Designing a minibinder against a DUF3885 protein

The target is a DUF3885 domain-containing protein from Sphingobacteriaceae: MINTWKDFEDTFNNVFGRINTTSLASIDRNRLRIELGGEGDDSARVIQAIQRSNRILEYCFSGKDVWIRAILWSEDEEAALEMAGLSVRSANKLFRQKKEDEEVLYLFFDRYTDSLGKVLTTSIINYEMALEPSANITCYFINLKDQLIINIYDDRGMDIFSPNDDLIYAIGRQFSGWLLK

The starting design is a 71-residue minibinder: MSELERVPMIRNRVLADMAYMLIEEKGVSRERIEERVDELLESYSDQITDKQRRVLRAKILFMVEELKARL

In silico complex, binder last:
Amino acid sequence: MINTWKDFEDTFNNVFGRINTTSLASIDRNRLRIELGGEGDDSARVIQAIQRSNRILEYCFSGKDVWIRAILWSEDEEAALEMAGLSVRSANKLFRQKKEDEEVLYLFFDRYTDSLGKVLTTSIINYEMALEPSANITCYFINLKDQLIINIYDDRGMDIFSPNDDLIYAIGRQFSGWLLK
Amino acid sequence: MSELERVPMIRNRVLADMAYMLIEEKGVSRERIEERVDELLESYSDQITDKQRRVLRAKILFMVEELKARL
């Protein structure tokens, strides 16, 4: 039973090992790197990044529950998300870990929705491209039952990790044309 | 340049300098990383507020760990 952010971190570490701190990039095995925006002018790259990121999130999370681990890099970011279309209080569970300059939110949704994915991916990609609506956040999409974690880190790329060999293989096959070398 | 564009631009410039340092110097300590980040942000102190500097510092140090993992 997850009743605190510490309970979440304990469960997360049991599922994924100790990868929760900084980067999926350190993972040698069962990690996919996805090209989001690619080449082209800024407008085309933004459109493609939002489209690709949401196709992957829909494939992975449609009809499932989801945890969102979001690092809000300033006090303005919760309001920015609300302006973009996500009230954090709409989550079925909300935990907060206040740090010196940033806050980590742990949001649980009983069911992933396309609007959730769209708001979060658009906010991240727009921030990188100096467009609005935007939010200065770092965000992880997590399904604990499926043992899956996805990090869209900017307009250029996304990391996907699962210790489940069959799952990561299936995702890689489905999106093989978007894999980074 | 607008304020919206300035903060990510400074972040990216600092990260580029940090990437260069990490490539040139093997086994760089956390203390040395923090010192270099502070030096670089100081050079932008007339372009950002104290609040923006603190936010940039926190996110840059987080992203430096991602850089190390990719190098």
């Amino acid at each position: 039973m997850i009743n605190t952010w510490k309970d979440f971190e304990d469960t997360f570490n049991n599922v994924f090992g100790r990868i929760n701190t900084t980067s999926l990039a350190s993972i040698d095995r069962n990690r996919l790197r996805i090209e989001l925006g690619g080449e082209g002018d800024d407008s085309a790259r933004v459109i493609q990044a939002i489209q690709r990121s949401n196709r992957i999130l829909e494939y992975c999370f449609s009809g499932k529950d989801v945890w969102i681990r979001a690092i809000l890099w300033s006090e303005d970011e919760e309001a920015a998300l609300e302006m973009a279309g996500l009230s954090v209080r709409s989550a079925n569970k909300l935990f907060r870990q206040k740090k010196e300059d940033e806050e980590v939110l742990y949001l649980f949704f009983d069911r992933y929705t396309d609007s959730l994915g769209k708001v979060l991916t658009t906010s991240i990609i727009n921030y990188e491209m100096a467009l609005e609506p935007s939010a200065n956040i770092t965000c992880y999409f997590i399904n604990l039952k499926d043992q899956l974690i996805i990090n869209i880190y900017d307009d250029r790329g996304m990391d996907i990790f699962s210790p489940n060999d069959d799952l990561i293989y299936a995702i890689g096959r489905q999106f093989s044309g978007w894999l980074l070398k | 340049m607008s304020e919206l564009e300035r903060v990510p631009m400074i972040r990216n410039r600092v990260l580029a300098d940090m990437a260069y340092m990490l490539i040139e110097e093997k086994g760089v300590s956390r203390e040395r990383i923090e010192e270099r980040v502070d030096e670089l942000l100081e050079s932008y102190s007339d372009q950002i507020t104290d609040k923006q500097r603190r936010v940039l510092r926190a996110k840059i140090l987080f992203m430096v760990e991602e850089l190390k993992a990719r190098l």

The site combines strand residues such as Ile71 and Thr138 with several loops, one carrying Trp73, and a helical stretch at Tyr127 and Glu128. The binder's third helix runs from the target's acidic Glu75 and Asp76, across Trp73, to the loop around Ala25. Its first helix meets the target's Tyr127, Glu128 and Ala130. All structures and binding effects here come from computation, not experiment. Each design mutates the parent sequence, meaning the best one found up to that point.

The first design, R70E, is predicted to strengthen binding. Near the end of helix 3, the binder's Arg70 rests against the target's Ala25 and forms a salt bridge with Asp159. Glutamate keeps the Ala25 contact and pairs with the target's Arg33 instead. With both charges on offer here, an acid may fit better because it turns a potentially repulsive arginine neighbour into a partner. R70E joins the parent sequence.

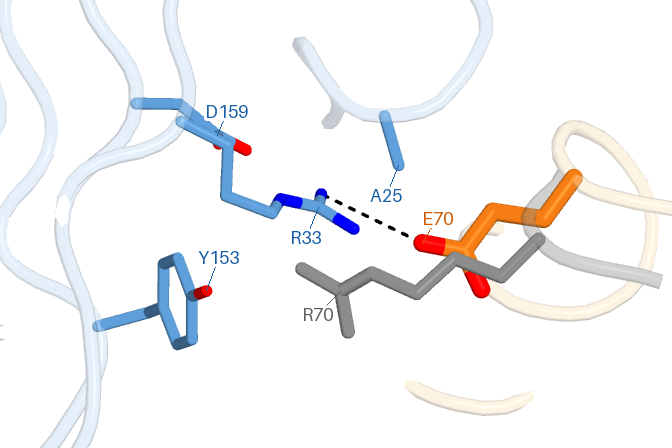
R70E with the target's Ala25, Arg33 and Asp159, showing the old side chain in gray, the new one in orange and target residues in blue. These views use one predicted model apiece and draw its polar contacts as dashes; some don't hold up in repeat predictions, and the text doesn't count them.

Combining E5Q, K26P and V55I is expected to hurt. The binder's Gln5 still touches the target's Ala130, Ile55 still lies against the target's Trp73 and Ser74, and loop position 26 has no lasting contact either way. Proline could strain the loop, or isoleucine could crowd its neighbours, but the contacts don't reveal the cause. The parent sequence stays.

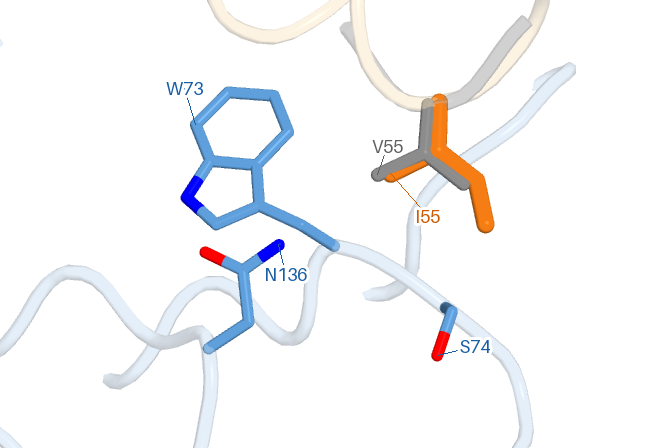
V55I beside the target's Trp73, Ser74 and Asn136.

With K59F, the modelled interaction gets much weaker, and the binder can no longer be placed reliably. Lys59, in helix 3, lies along the target's Trp73 and donates a hydrogen bond to Asn136. Phenylalanine cannot make that bond, and its rigid ring probably fits poorly where a slender, flexible chain sits. Lysine is retained.

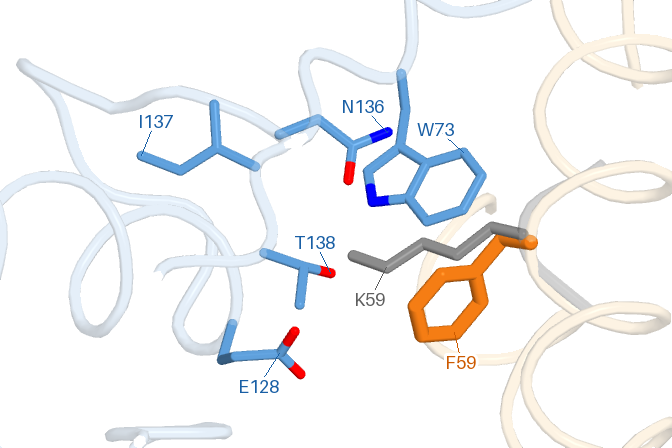
K59F laid onto the parent's pose, near the target's Trp73, Glu128 and Asn136.

Next come F62I, E66L and E70Y, together predicted to weaken binding greatly. In the parent, Phe62 nestles against the target's Ile71, Trp73 and Thr138, Glu66 touches its Ser23, and Glu70 pairs with its Arg33. The mutant adopts a different pose in which none of the new side chains holds on to the target. Losing the aromatic packing and the salt bridge at once may unseat helix 3, and the design is dropped.

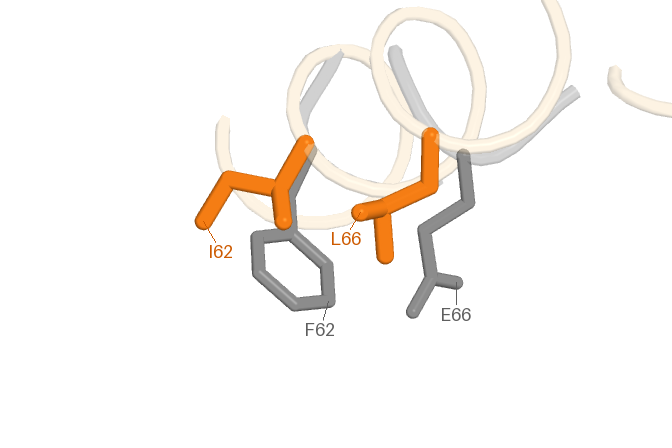
F62I and E66L, with the old binder laid onto the new pose and no target residue close enough to draw.

E5H leaves predicted binding about the same. Histidine at this helix 1 position leans on the target's Ala130 just as glutamate does, suggesting that the contact does not need a negative charge. With nothing gained, the parent keeps Glu5.

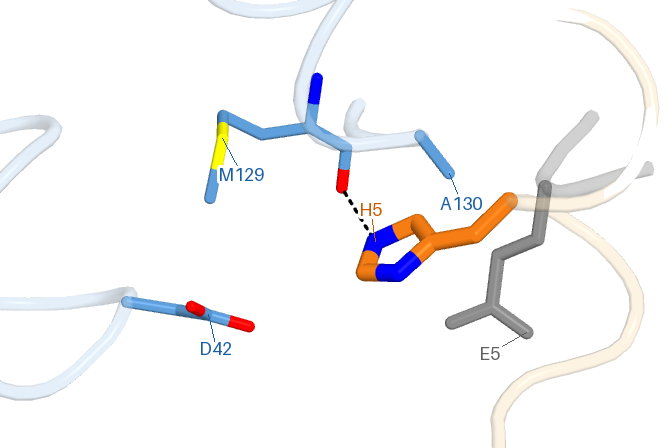
E5H near the target's Asp42, Met129 and Ala130.

A design carrying L4R, V55Y and A69T is predicted to weaken binding. The binder's Arg4 gains a salt bridge to the target's Glu132, and Tyr55 adds contact with the target's Asp101 and a hydrogen bond to its Glu75. Position 69 stays against the target's Ser26. Elsewhere, however, the binder's Lys51 loses its salt bridge to the target's Asp76. The bulky tyrosine may disturb that end of helix 3, though no mutation can be singled out. New contacts do not guarantee a better design, and this one is set aside.

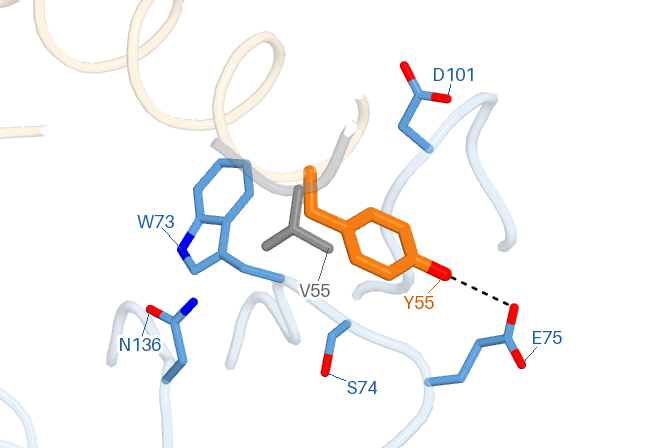
V55Y among the target's Trp73, Ser74, Glu75 and Asp101.

Pairing L4N with E5F makes little difference to the modelled interaction. The binder's Leu4 only grazes the target's Ala130 and Glu132, and asparagine merely brushes Glu132. Phe5 keeps the usual contact with the target's Ala130. The start of helix 1 seems tolerant of quite different chemistry in this parent, and neither mutation is adopted.

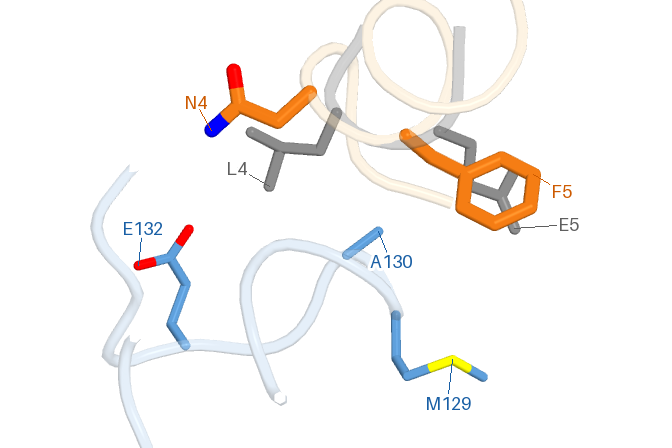
E5F and L4N beside the target's Met129, Ala130 and Glu132.

E5D, P8D and V55G together are expected to hurt badly, and no dependable binding arrangement emerges. The aspartates sit near the target's Ala130, Tyr127 and Glu128, where Asp8 could be repelled by the glutamate. Glycine removes the side chain with which the binder's Val55 meets the target's Trp73 and Ser74, and it also tends to destabilize helices. Any of these could contribute, and all are discarded.

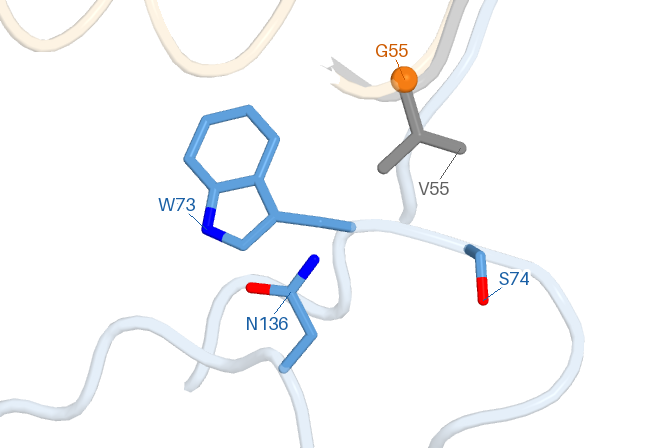
V55G laid onto the parent's pose, near the target's Trp73, Ser74 and Asn136.

With K51Y, F62I and E66N, predicted binding falls sharply and the binder's position becomes uncertain. Tyrosine cannot replace the salt bridges from the binder's Lys51 to the target's Glu75 and Asp76, isoleucine lacks the broad ring of Phe62, and Asn66 shortens the side chain facing the target's Ser23. Both designs containing F62I fare very poorly, which hints that the ring matters, although neither tests it alone. The parent sequence is unchanged.

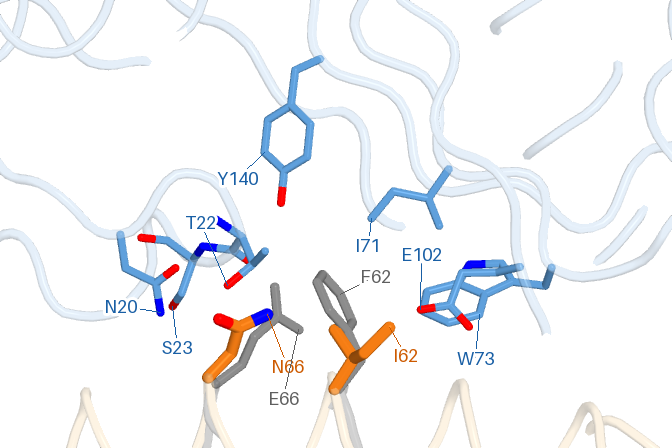
F62I and E66N laid onto the parent's pose, with the target's Thr22, Ser23, Ile71 and Trp73.

The single mutation R11Y is predicted to weaken binding severely, leaving no convincing model of the complex. The binder's Arg11 ties helix 1 to the target's Glu128 through a salt bridge. Tyrosine removes the positive charge and puts a bulky ring in its place, and both changes may be costly. Arg11 stays.

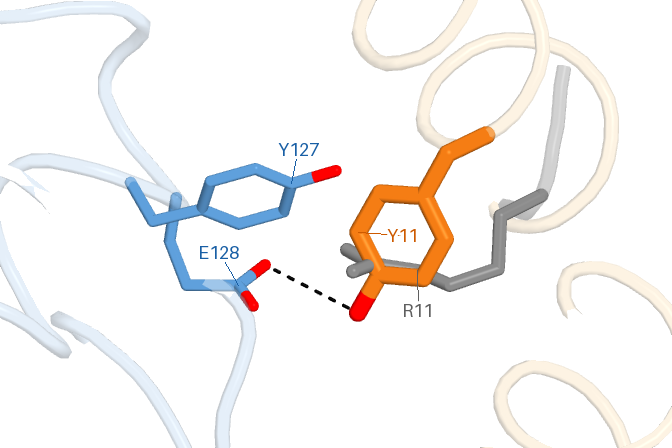
R11Y beside the target's Tyr127 and Glu128.

When A16E, K59R and V64T are made together, the modelled interaction gets stronger. The binder's Arg59 does what lysine did, lying on the target's Trp73 and hydrogen bonding to Asn136, while positions 16 and 64 make no persistent target contact before or after. Arginine's flat, charged tip may suit the tryptophan ring, or the other mutations may act through the binder's own fold. The contacts cannot settle it, and all three are carried forward.

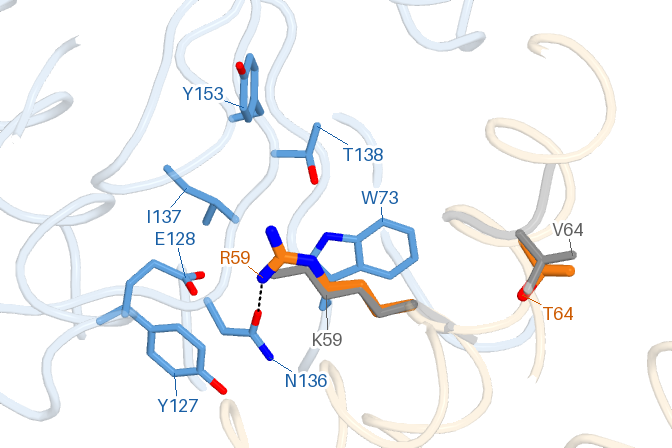
K59R and V64T, with target residues including Trp73, Glu128 and Asn136.

A58F is expected to hurt a great deal, and the binder finds no well-defined place on the target. Its Ala58 sits directly against the target's Trp73, where a methyl group presumably lets helix 3 come close. A phenyl ring probably has no room there, so alanine remains.

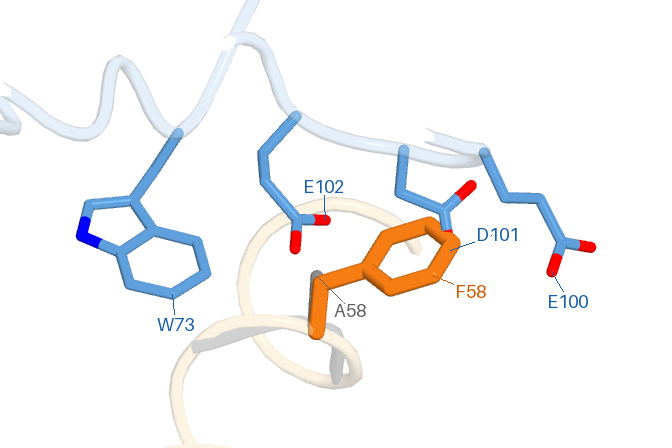
A58F laid onto the parent's pose, near the target's Trp73, Asp101 and Glu102.

P8L makes the modelled interaction much weaker, with no trustworthy placement of the binder. Pro8, in helix 1, rests on the target's Tyr127. Leucine would ordinarily be a reasonable partner for an aromatic ring, so this contact alone does not explain the loss. The design is not kept.

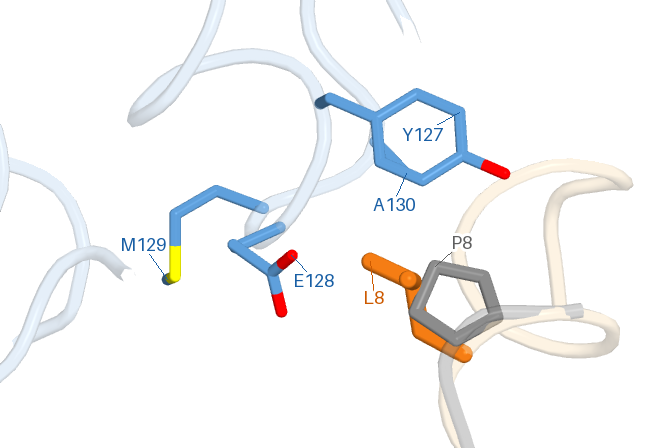
P8L laid onto the parent's pose, beside the target's Tyr127, Glu128 and Ala130.

E5Q and P8L together are predicted to strengthen binding greatly. The binder's Leu8 now reaches both Tyr127 and Ala130 on the target, Gln5 keeps its contact with Ala130, and the binder's unchanged Leu4 settles against Tyr127 and Ala130 too. The leucines appear to form a shared hydrophobic patch.

Only E5Q separates this design from the previous one, so the effect of Leu8 depends on position 5. Removing the negative charge may let helix 1 sit more snugly, although position 5 has the same partner as before and the reason remains uncertain. Both mutations enter the parent sequence.

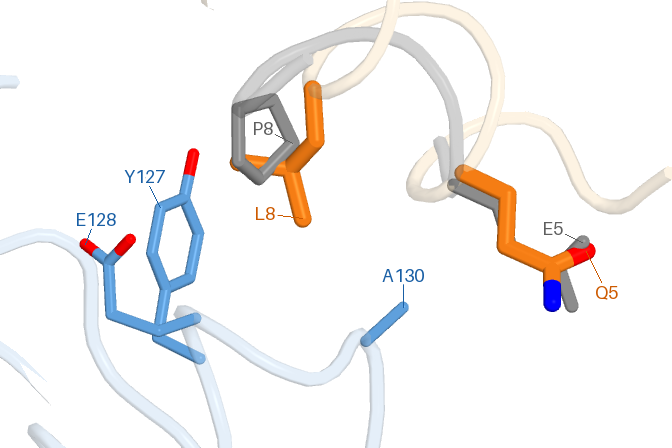
P8L and E5Q with the target's Tyr127, Glu128 and Ala130.

The reversion R59K has essentially no effect on predicted binding. In the current parent, Arg59 also forms a salt bridge with the target's Glu128. Lysine gives that up but preserves the contacts with the target's Trp73 and Asn136, suggesting that these matter more. It is also a reason not to credit the earlier three-mutation gain to arginine alone. The parent keeps Arg59.

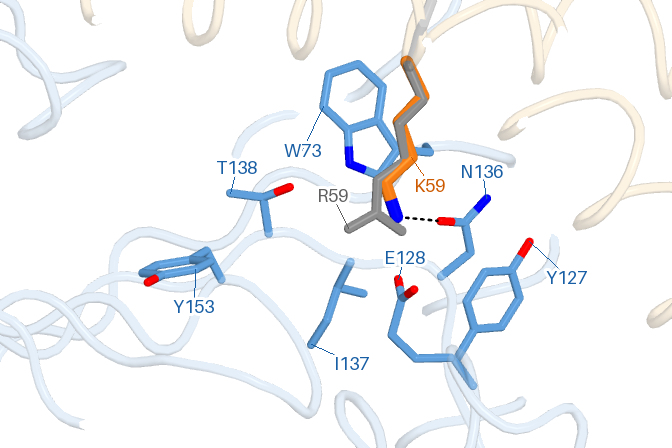
R59K near the target's Trp73, Glu128 and Asn136.

With R11N, the modelled interaction gets weaker. The short, neutral asparagine loses the salt bridge to the target's Glu128 and finds no stable contact in exchange. Along with the tyrosine result, this points to a need for reach and positive charge at binder position 11, and arginine is retained.

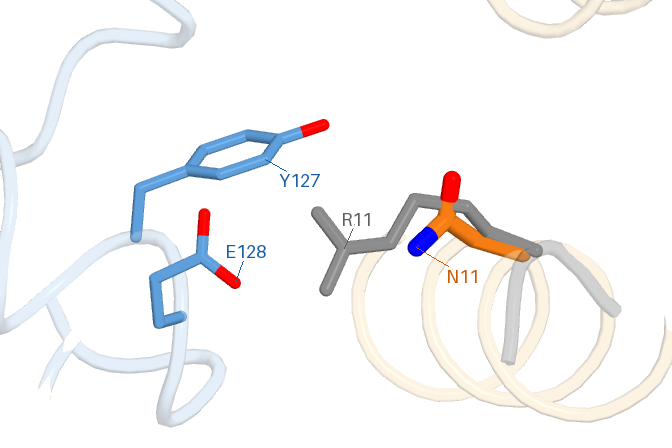
R11N beside the target's Tyr127 and Glu128.

The best design overall carries E5Q, P8L, A16E, K59R, V64T and R70E. It is predicted to bind much more strongly than the starting design, and its interface is modelled with confidence.

Its sequence is: MSELQRVLMIRNRVLEDMAYMLIEEKGVSRERIEERVDELLESYSDQITDKQRRVLRARILFMTEELKAEL

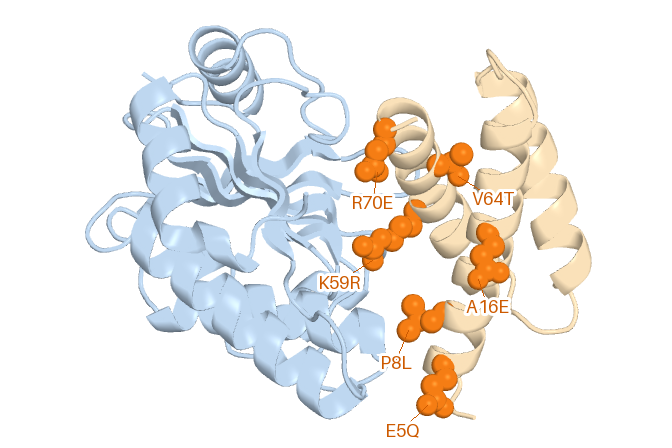
The final complex, with the target in pale blue, the binder in pale orange and side chains that differ from the start as orange spheres.

For this target, the predictions favor a helix fitted closely around Trp73, with a complementary charge toward each end. On the binder, that means a modest Val55, a small Ala58, a long, positive hydrogen-bond donor at 59, either arginine or lysine, and probably an aromatic Phe62. Lys51 meets the target's Glu75 and Asp76 at one end, and Glu70 meets its Arg33 at the other. The evidence for positions 51, 55 and 62 is less direct, since they change only alongside others.

On helix 1, the predictions favor Arg11 opposite the target's Glu128, and leucines at 4 and 8 over its Tyr127 and Ala130, with Gln5 accompanying Leu8. They argue against aromatic replacements at binder positions 11, 58 and 59, against a short neutral residue at 11, and against introducing Leu8 while Glu5 remains.